Q: The starting design is a 78-residue minibinder against a bacterial HXXEE domain-containing protein.

Target: MAADWKKHVLMNGIWLTFPALIWNIIFTSRLPAQFLPESFWKDIPVMVQHGENILRAFAFAMPAFFTLTSPASGRQGWVWYIAGTLVYFVSWLPLLFAPGSAWSTSMVGFMAPAYTPLIWLVGIGLLGTEFYFPLRYRPVYYIAPAVLFTIFHCTHVAIVYLRHF

Starting design: SKLEKMFELFLLFVRANYQIKKTYQKEAQKIAKEAEDAGDDDKKKAKKKARKLMLTAIIKNLATGAIVAKGIVKVAND

Backbone model:
Amino acid sequence: MAADWKKHVLMNGIWLTFPALIWNIIFTSRLPAQFLPESFWKDIPVMVQHGENILRAFAFAMPAFFTLTSPASGRQGWVWYIAGTLVYFVSWLPLLFAPGSAWSTSMVGFMAPAYTPLIWLVGIGLLGTEFYFPLRYRPVYYIAPAVLFTIFHCTHVAIVYLRHF
Amino acid sequence: SKLEKMFELFLLFVRANYQIKKTYQKEAQKIAKEAEDAGDDDKKKAKKKARKLMLTAIIKNLATGAIVAKGIVKVAND
């Protein structure tokens, strides 16, 4: 009885959001000027702001409400998550350390940190197995809103890119 | 320490949410068993009752999450 809930602590989905959070905390002081809050949020349509923020809250809070599958059973989800997290981390490096490069000034390069998180968000969705809600877990319940979040987030970053370049 | 308090709040969150789910499962199973040999109208009423219990349990889960999140933020800011 008491031991049953403790495995849901160790296998809680929220742990998977921490690498991206820690990465962002470490590199906050090196963010390009376009990503600083006063620039990044300037003149962004209200609908884009609200949609992005609601969906961000879902994407980063919802994993706290579900349990991850065992490592043996979650091979596909782990591949998506680990590869996506690495690609996401690498996507920031040109913007942080080579902001004048051809890659960093291109739309695809500038926007890479916006669209690459979808890969590891898909991984999180595939790794979920059981809600704490009395609702059957299906990966699409997490992944579909994550895709929608990515669309809103990429729209936001595209506005920032086109405004600046 | 702050970190210890925040982790204890997270433990409370997980335990509370798990118990809400187990309570719902018990009640829903009881409703389904009582309606097993019932007529079509009574089975329909039982399904509606179970759906209400499910929605109530989800609201409790979300409310517990909101309360714990506020507690964690308060601890982090102290």

How does it sit?

A: Every structure and outcome here is a computer prediction, with nothing measured in a lab. Two binder helices cover a largely nonpolar surface. On the first, Phe7, Phe10, Leu11, Val14, Arg15 and Tyr18 face the target's stretch from Asp4 to Trp15, while Phe13, Asn17, Lys21 and Tyr24 line its segment from Glu130 to Pro134. The second helix meets that segment too, and both reach target Phe65.

Q: What does R15E do in the first round?

A: Computed binding goes down. Binder Arg15 lies against target Trp5, as does the glutamate, while binder Leu62 loses touch with target Phe133. A positive side chain may suit the aromatic ring and nearby target Asp4 better than a negative one.

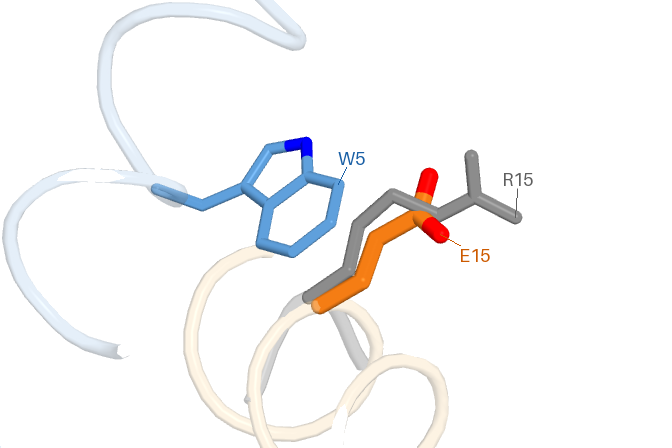
R15E beside target Trp5, with the old side chain in gray, the new one in orange and target residues in blue. These views use one predicted model apiece and draw its polar contacts as dashes; a bond that most other predictions lack is treated as absent in the text.

Q: And K21T?

A: It sends computed binding down sharply. Binder Lys21 forms a salt bridge with target Glu130, hydrogen-bonds to the backbone of Phe131 and rests against Tyr132 and Phe133. The variant cannot be placed reliably, but threonine is uncharged and probably too short to reach those polar partners.

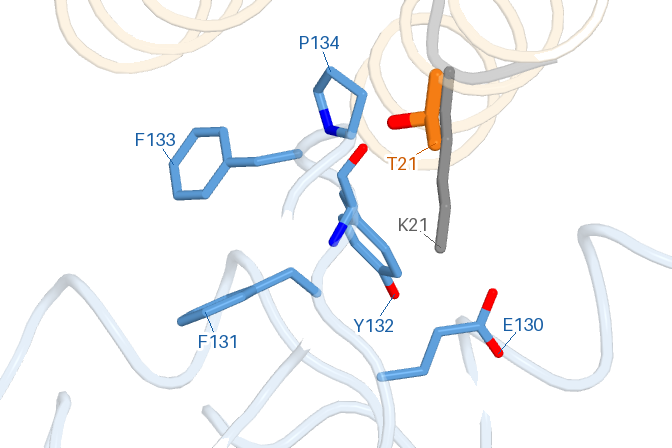
K21T laid onto the earlier design's pose, with target Glu130 through Pro134.

Q: What about F13L?

A: Computed binding drops. Binder Phe13 spans target Ala64, Phe65 and Tyr132, whereas leucine leaves the pose uncertain. A broad, flat ring likely fills this aromatic patch better than a smaller, branched group.

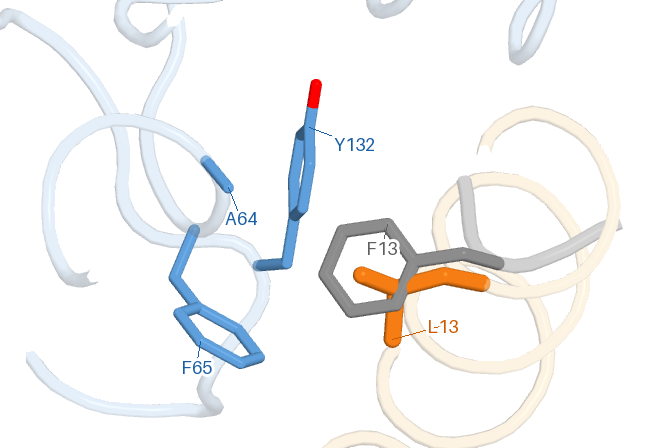
F13L with target Ala64, Phe65 and Tyr132.

Q: How does Y24R fare?

A: It lowers computed binding. Binder Tyr24 leans on Pro134 in a target loop, and no dependable arrangement emerges with arginine. Aromatic faces pair well with proline rings, which a flexible, charged chain may struggle to imitate.

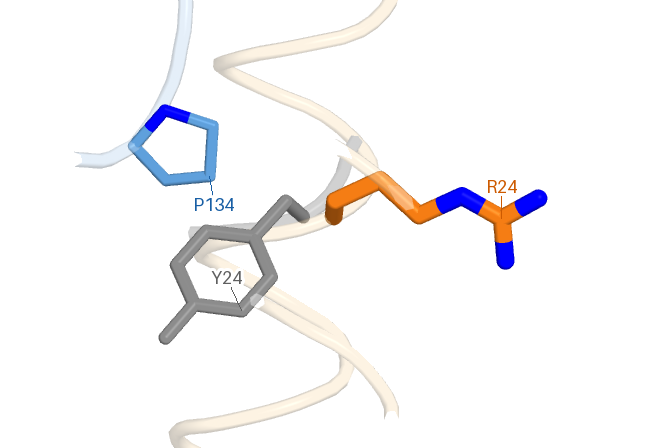
Y24R next to target Pro134.

Q: And Y24W, at the same position?

A: Down goes computed binding again. It is unclear how this variant sits, or whether it keeps tyrosine's contact with target Pro134. Being aromatic is apparently not enough, so ring size or shape may matter.

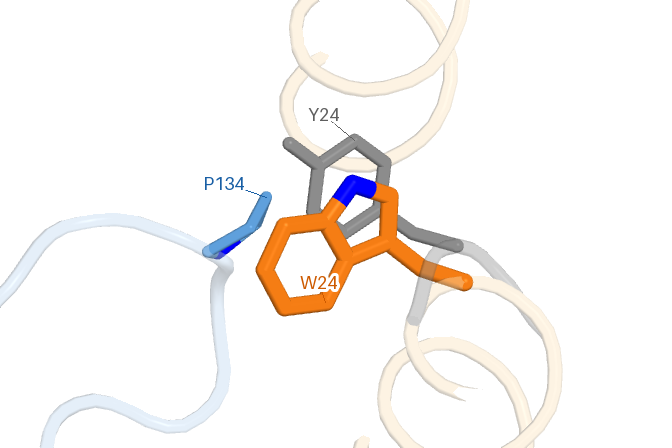
Y24W next to target Pro134.

Q: What happens with A57G, on the second helix?

A: Computed binding falls. Binder Ala57 sets its methyl against target Pro134, which glycine only grazes. Binder Phe7 also loses target Val9 and Trp15, and binder Phe13 loses target Tyr132. Glycine may both leave a gap and loosen the helix.

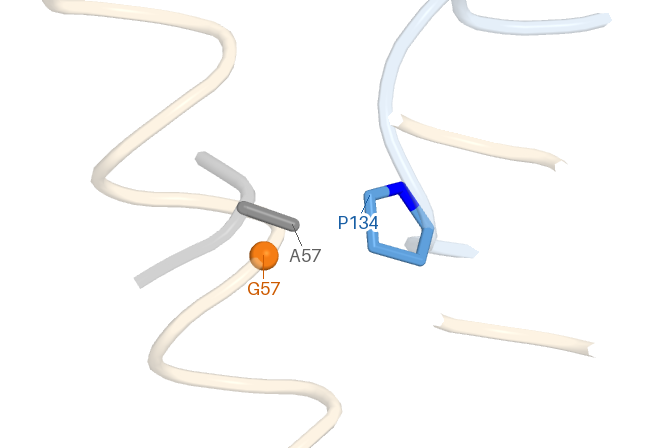
A57G with target Pro134.

Q: What does V14F do?

A: Computed binding goes down a long way. Binder Val14 nestles among target His8, Val9 and Tyr132. Phenylalanine yields no trustworthy pose, plausibly because its ring is too large for that space.

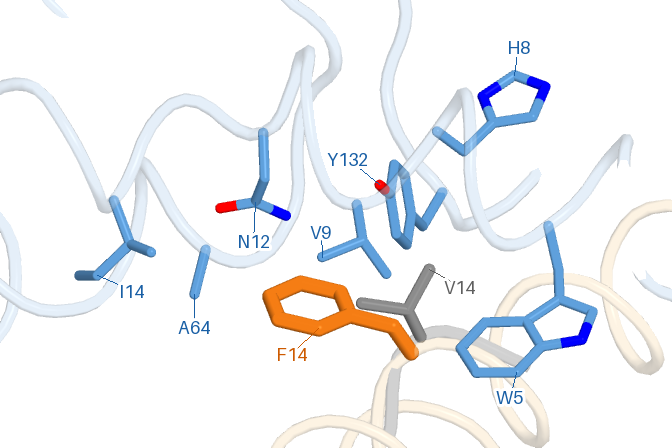
V14F among target residues including His8, Val9, Asn12 and Tyr132.

Q: And V14T together with R15K?

A: The pair brings computed binding down. Binder Thr14 keeps valine's contacts with target His8, Val9 and Tyr132, and Lys15 stays on target Trp5. However, binder Phe7 loses target Val9, and binder Leu62 loses target Phe133. Burying a hydroxyl or giving up arginine's flat end could each cost something, but the effects cannot be separated.

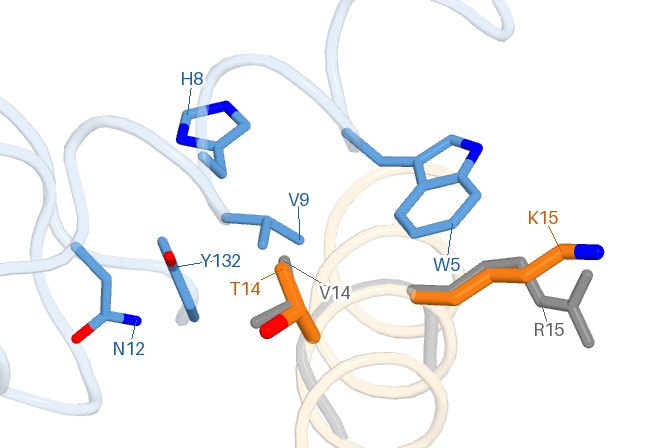
V14T and R15K with target Trp5, His8, Val9, Asn12 and Tyr132.

Q: How about F10M?

A: There is a large drop in computed binding. Binder Phe10 touches target Val9, Asn12, Ile14 and Trp15, while the methionine variant has no clear placement. Though hydrophobic, a flexible chain probably cannot fill the space as a rigid ring does. The starting design remains the incumbent.

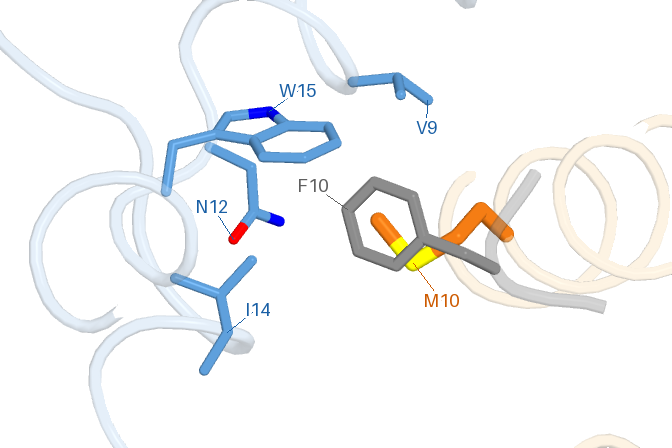
F10M with target Val9, Asn12, Ile14 and Trp15.

Q: What comes of L11A?

A: Computed binding goes up, and this becomes the incumbent. Binder Leu11 presses on target Trp5 and Val9, which alanine hardly reaches, and binder Phe13 loses target Tyr132. These losses don't explain the gain. Perhaps the small, helix-friendly alanine lets its neighbors settle more comfortably.

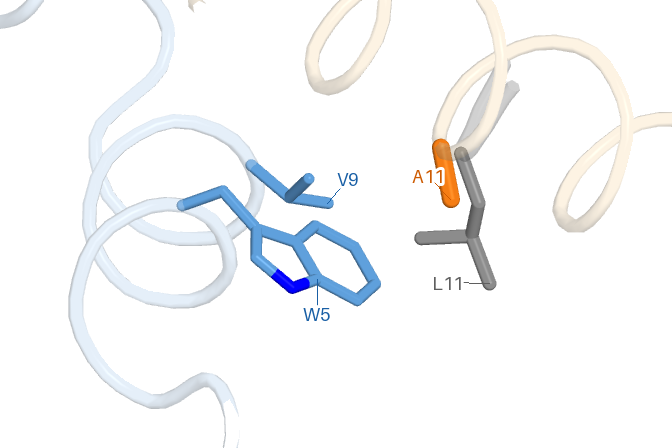
L11A beside target Trp5 and Val9.

Q: With Ala11 in place, what does N17D do?

A: Computed binding falls steeply. Binder Asn17 lies against target Tyr132, and with aspartate the pose is unresolved. The two are nearly the same size, so the likely trouble is a negative charge in aromatic surroundings, or the loss of the amide.

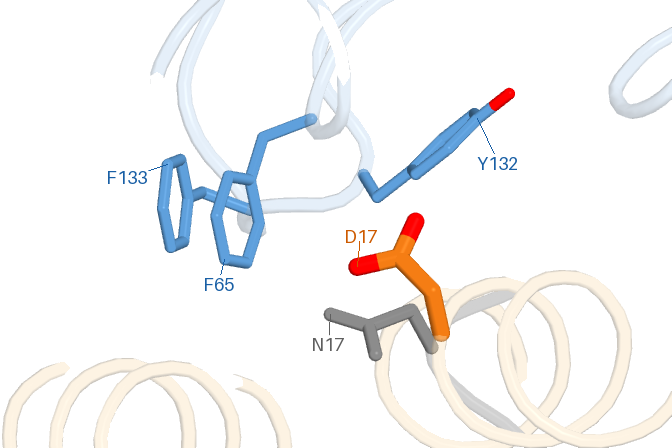
N17D laid onto the earlier design's pose, with target Phe65, Tyr132 and Phe133.

Q: And N17Q?

A: This raises computed binding, and N17Q joins L11A in the incumbent. Binder Gln17 keeps target Tyr132 and also reaches target Phe65. Meanwhile, binder Val14 and Lys21 lose Tyr132, and binder Ile58 loses a contact with target Leu135. A neutral amide with extra reach seems to suit this spot.

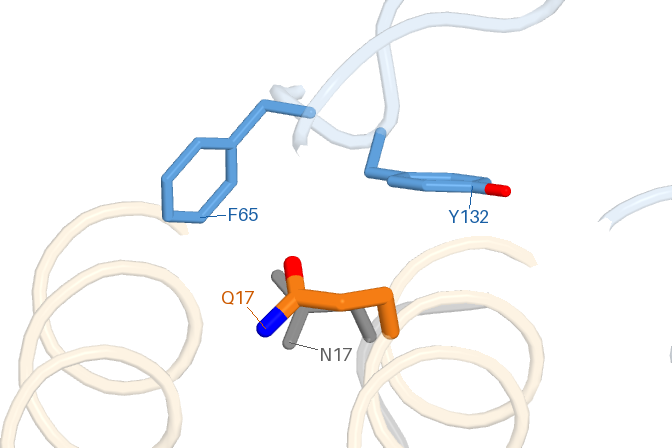
N17Q with target Phe65 and Tyr132.

Q: What is the effect of A57E?

A: Computed binding goes down. Like alanine, the binder's glutamate touches target Pro134, so contacts alone give no reason. Taken with A57G, it suggests that a methyl fits well here, with glycine offering too little and glutamate adding unwelcome bulk or charge.

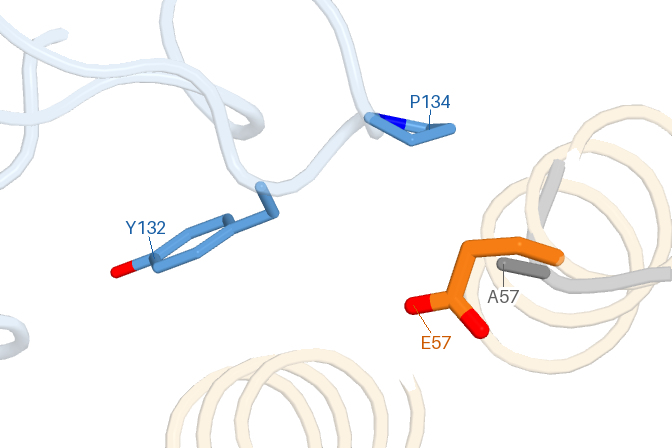
A57E near target Tyr132 and Pro134.

Q: What about F13Y with G65F?

A: Up goes computed binding, and both edits enter the incumbent. Binder Phe13 touches target Ala64 and Phe65; tyrosine gives up the latter but stays on Ala64 and hydrogen-bonds to its backbone. Binder Gly65 scarcely meets the target, whereas the new phenylalanine covers target Ala61, Ala64 and Phe65. Target Phe65 also gains contact with binder Leu62 and loses it with binder Gln17. The hydrogen bond, the added nonpolar surface or both could be responsible.

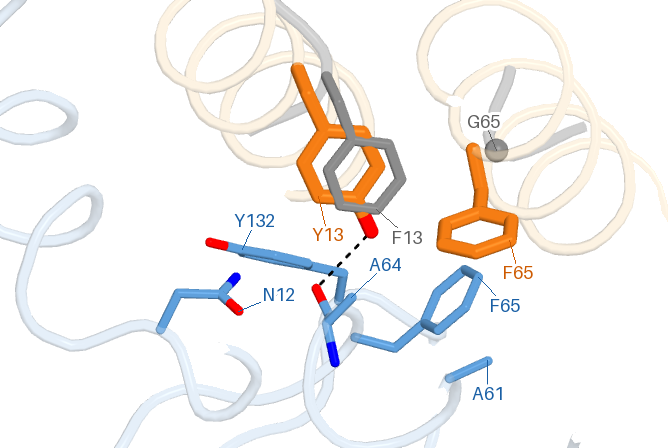
F13Y and G65F with target residues including Ala61, Ala64 and Phe65.

Q: And E36K?

A: Computed binding is essentially unchanged, so the incumbent keeps Glu36. Neither side chain at this first-helix position makes lasting contact with the target, which is probably why reversing the charge matters little.

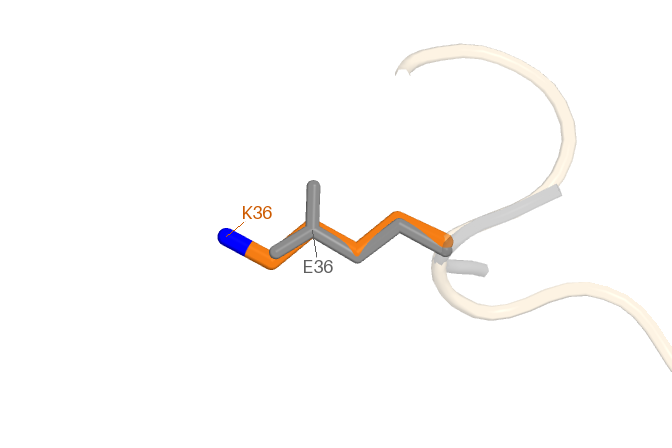
E36K, with no target residue close enough to be drawn.

Q: How do F10I and Y24V do together?

A: They take computed binding far down. Binder Ile10 keeps target Trp15 and picks up Phe18, but loses the ring's contacts with Val9, Asn12 and Ile14. Binder Val24, like tyrosine, meets target Pro134. Elsewhere, binder Ala11 gains target Val9, and binder Val14 gains target Asn12. Earlier rounds suggest that both rings matter, so either edit may contribute.

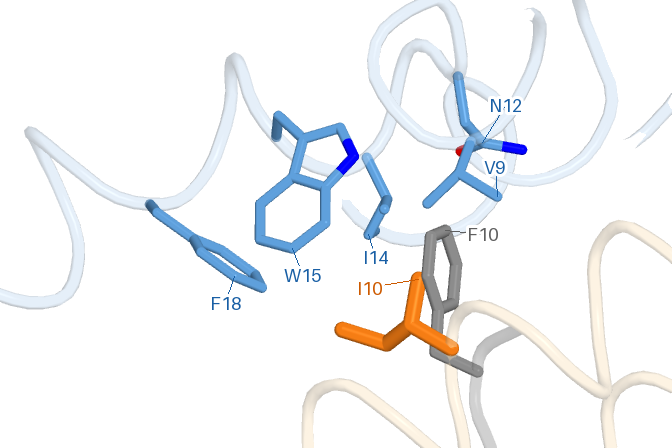
F10I with target Val9, Asn12, Ile14, Trp15 and Phe18.

Q: Which design comes out best overall?

A: The one carrying L11A, F13Y, N17Q and G65F. Its computed binding is far above the start's, and its interface is predicted with confidence.

Final design: SKLEKMFELFALYVRAQYQIKKTYQKEAQKIAKEAEDAGDDDKKKAKKKARKLMLTAIIKNLATFAIVAKGIVKVAND

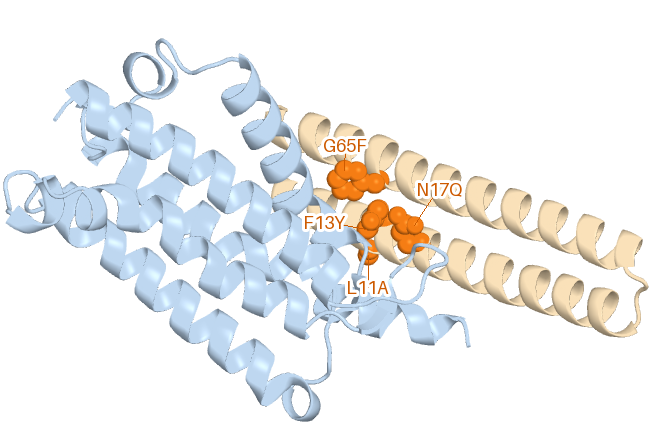
The whole final complex, with the target in pale blue, the binder in pale orange and side chains that differ from the start as orange spheres.

Q: So what does this target want from a binder?

A: The predictions favor aromatic rings on its nonpolar patches. Binder Phe10 covers target Val9, Ile14 and Trp15, and binder Tyr24 meets target Pro134. Binder Tyr13 and Phe65, supported only as a pair, gather around target Ala64. The favored polar groups are long: binder Lys21 for target Glu130 and the Phe131 backbone, and a neutral Gln17 against target Tyr132. Small nonpolar side chains do best at binder positions 11, 14 and 57, and arginine at 15, beside target Trp5. Binder Phe7, Tyr18, Met54, Ile58, Asn61 and Leu62 complete the modelled interface, though no edit probes them.

The predictions argue against acidic residues at binder positions 15, 17 and 57, a bulky ring at 14, a short replacement for Lys21 and glycine at 57. They also disfavor giving up the rings at 10, 13 and 24, or enlarging the one at 24 to tryptophan.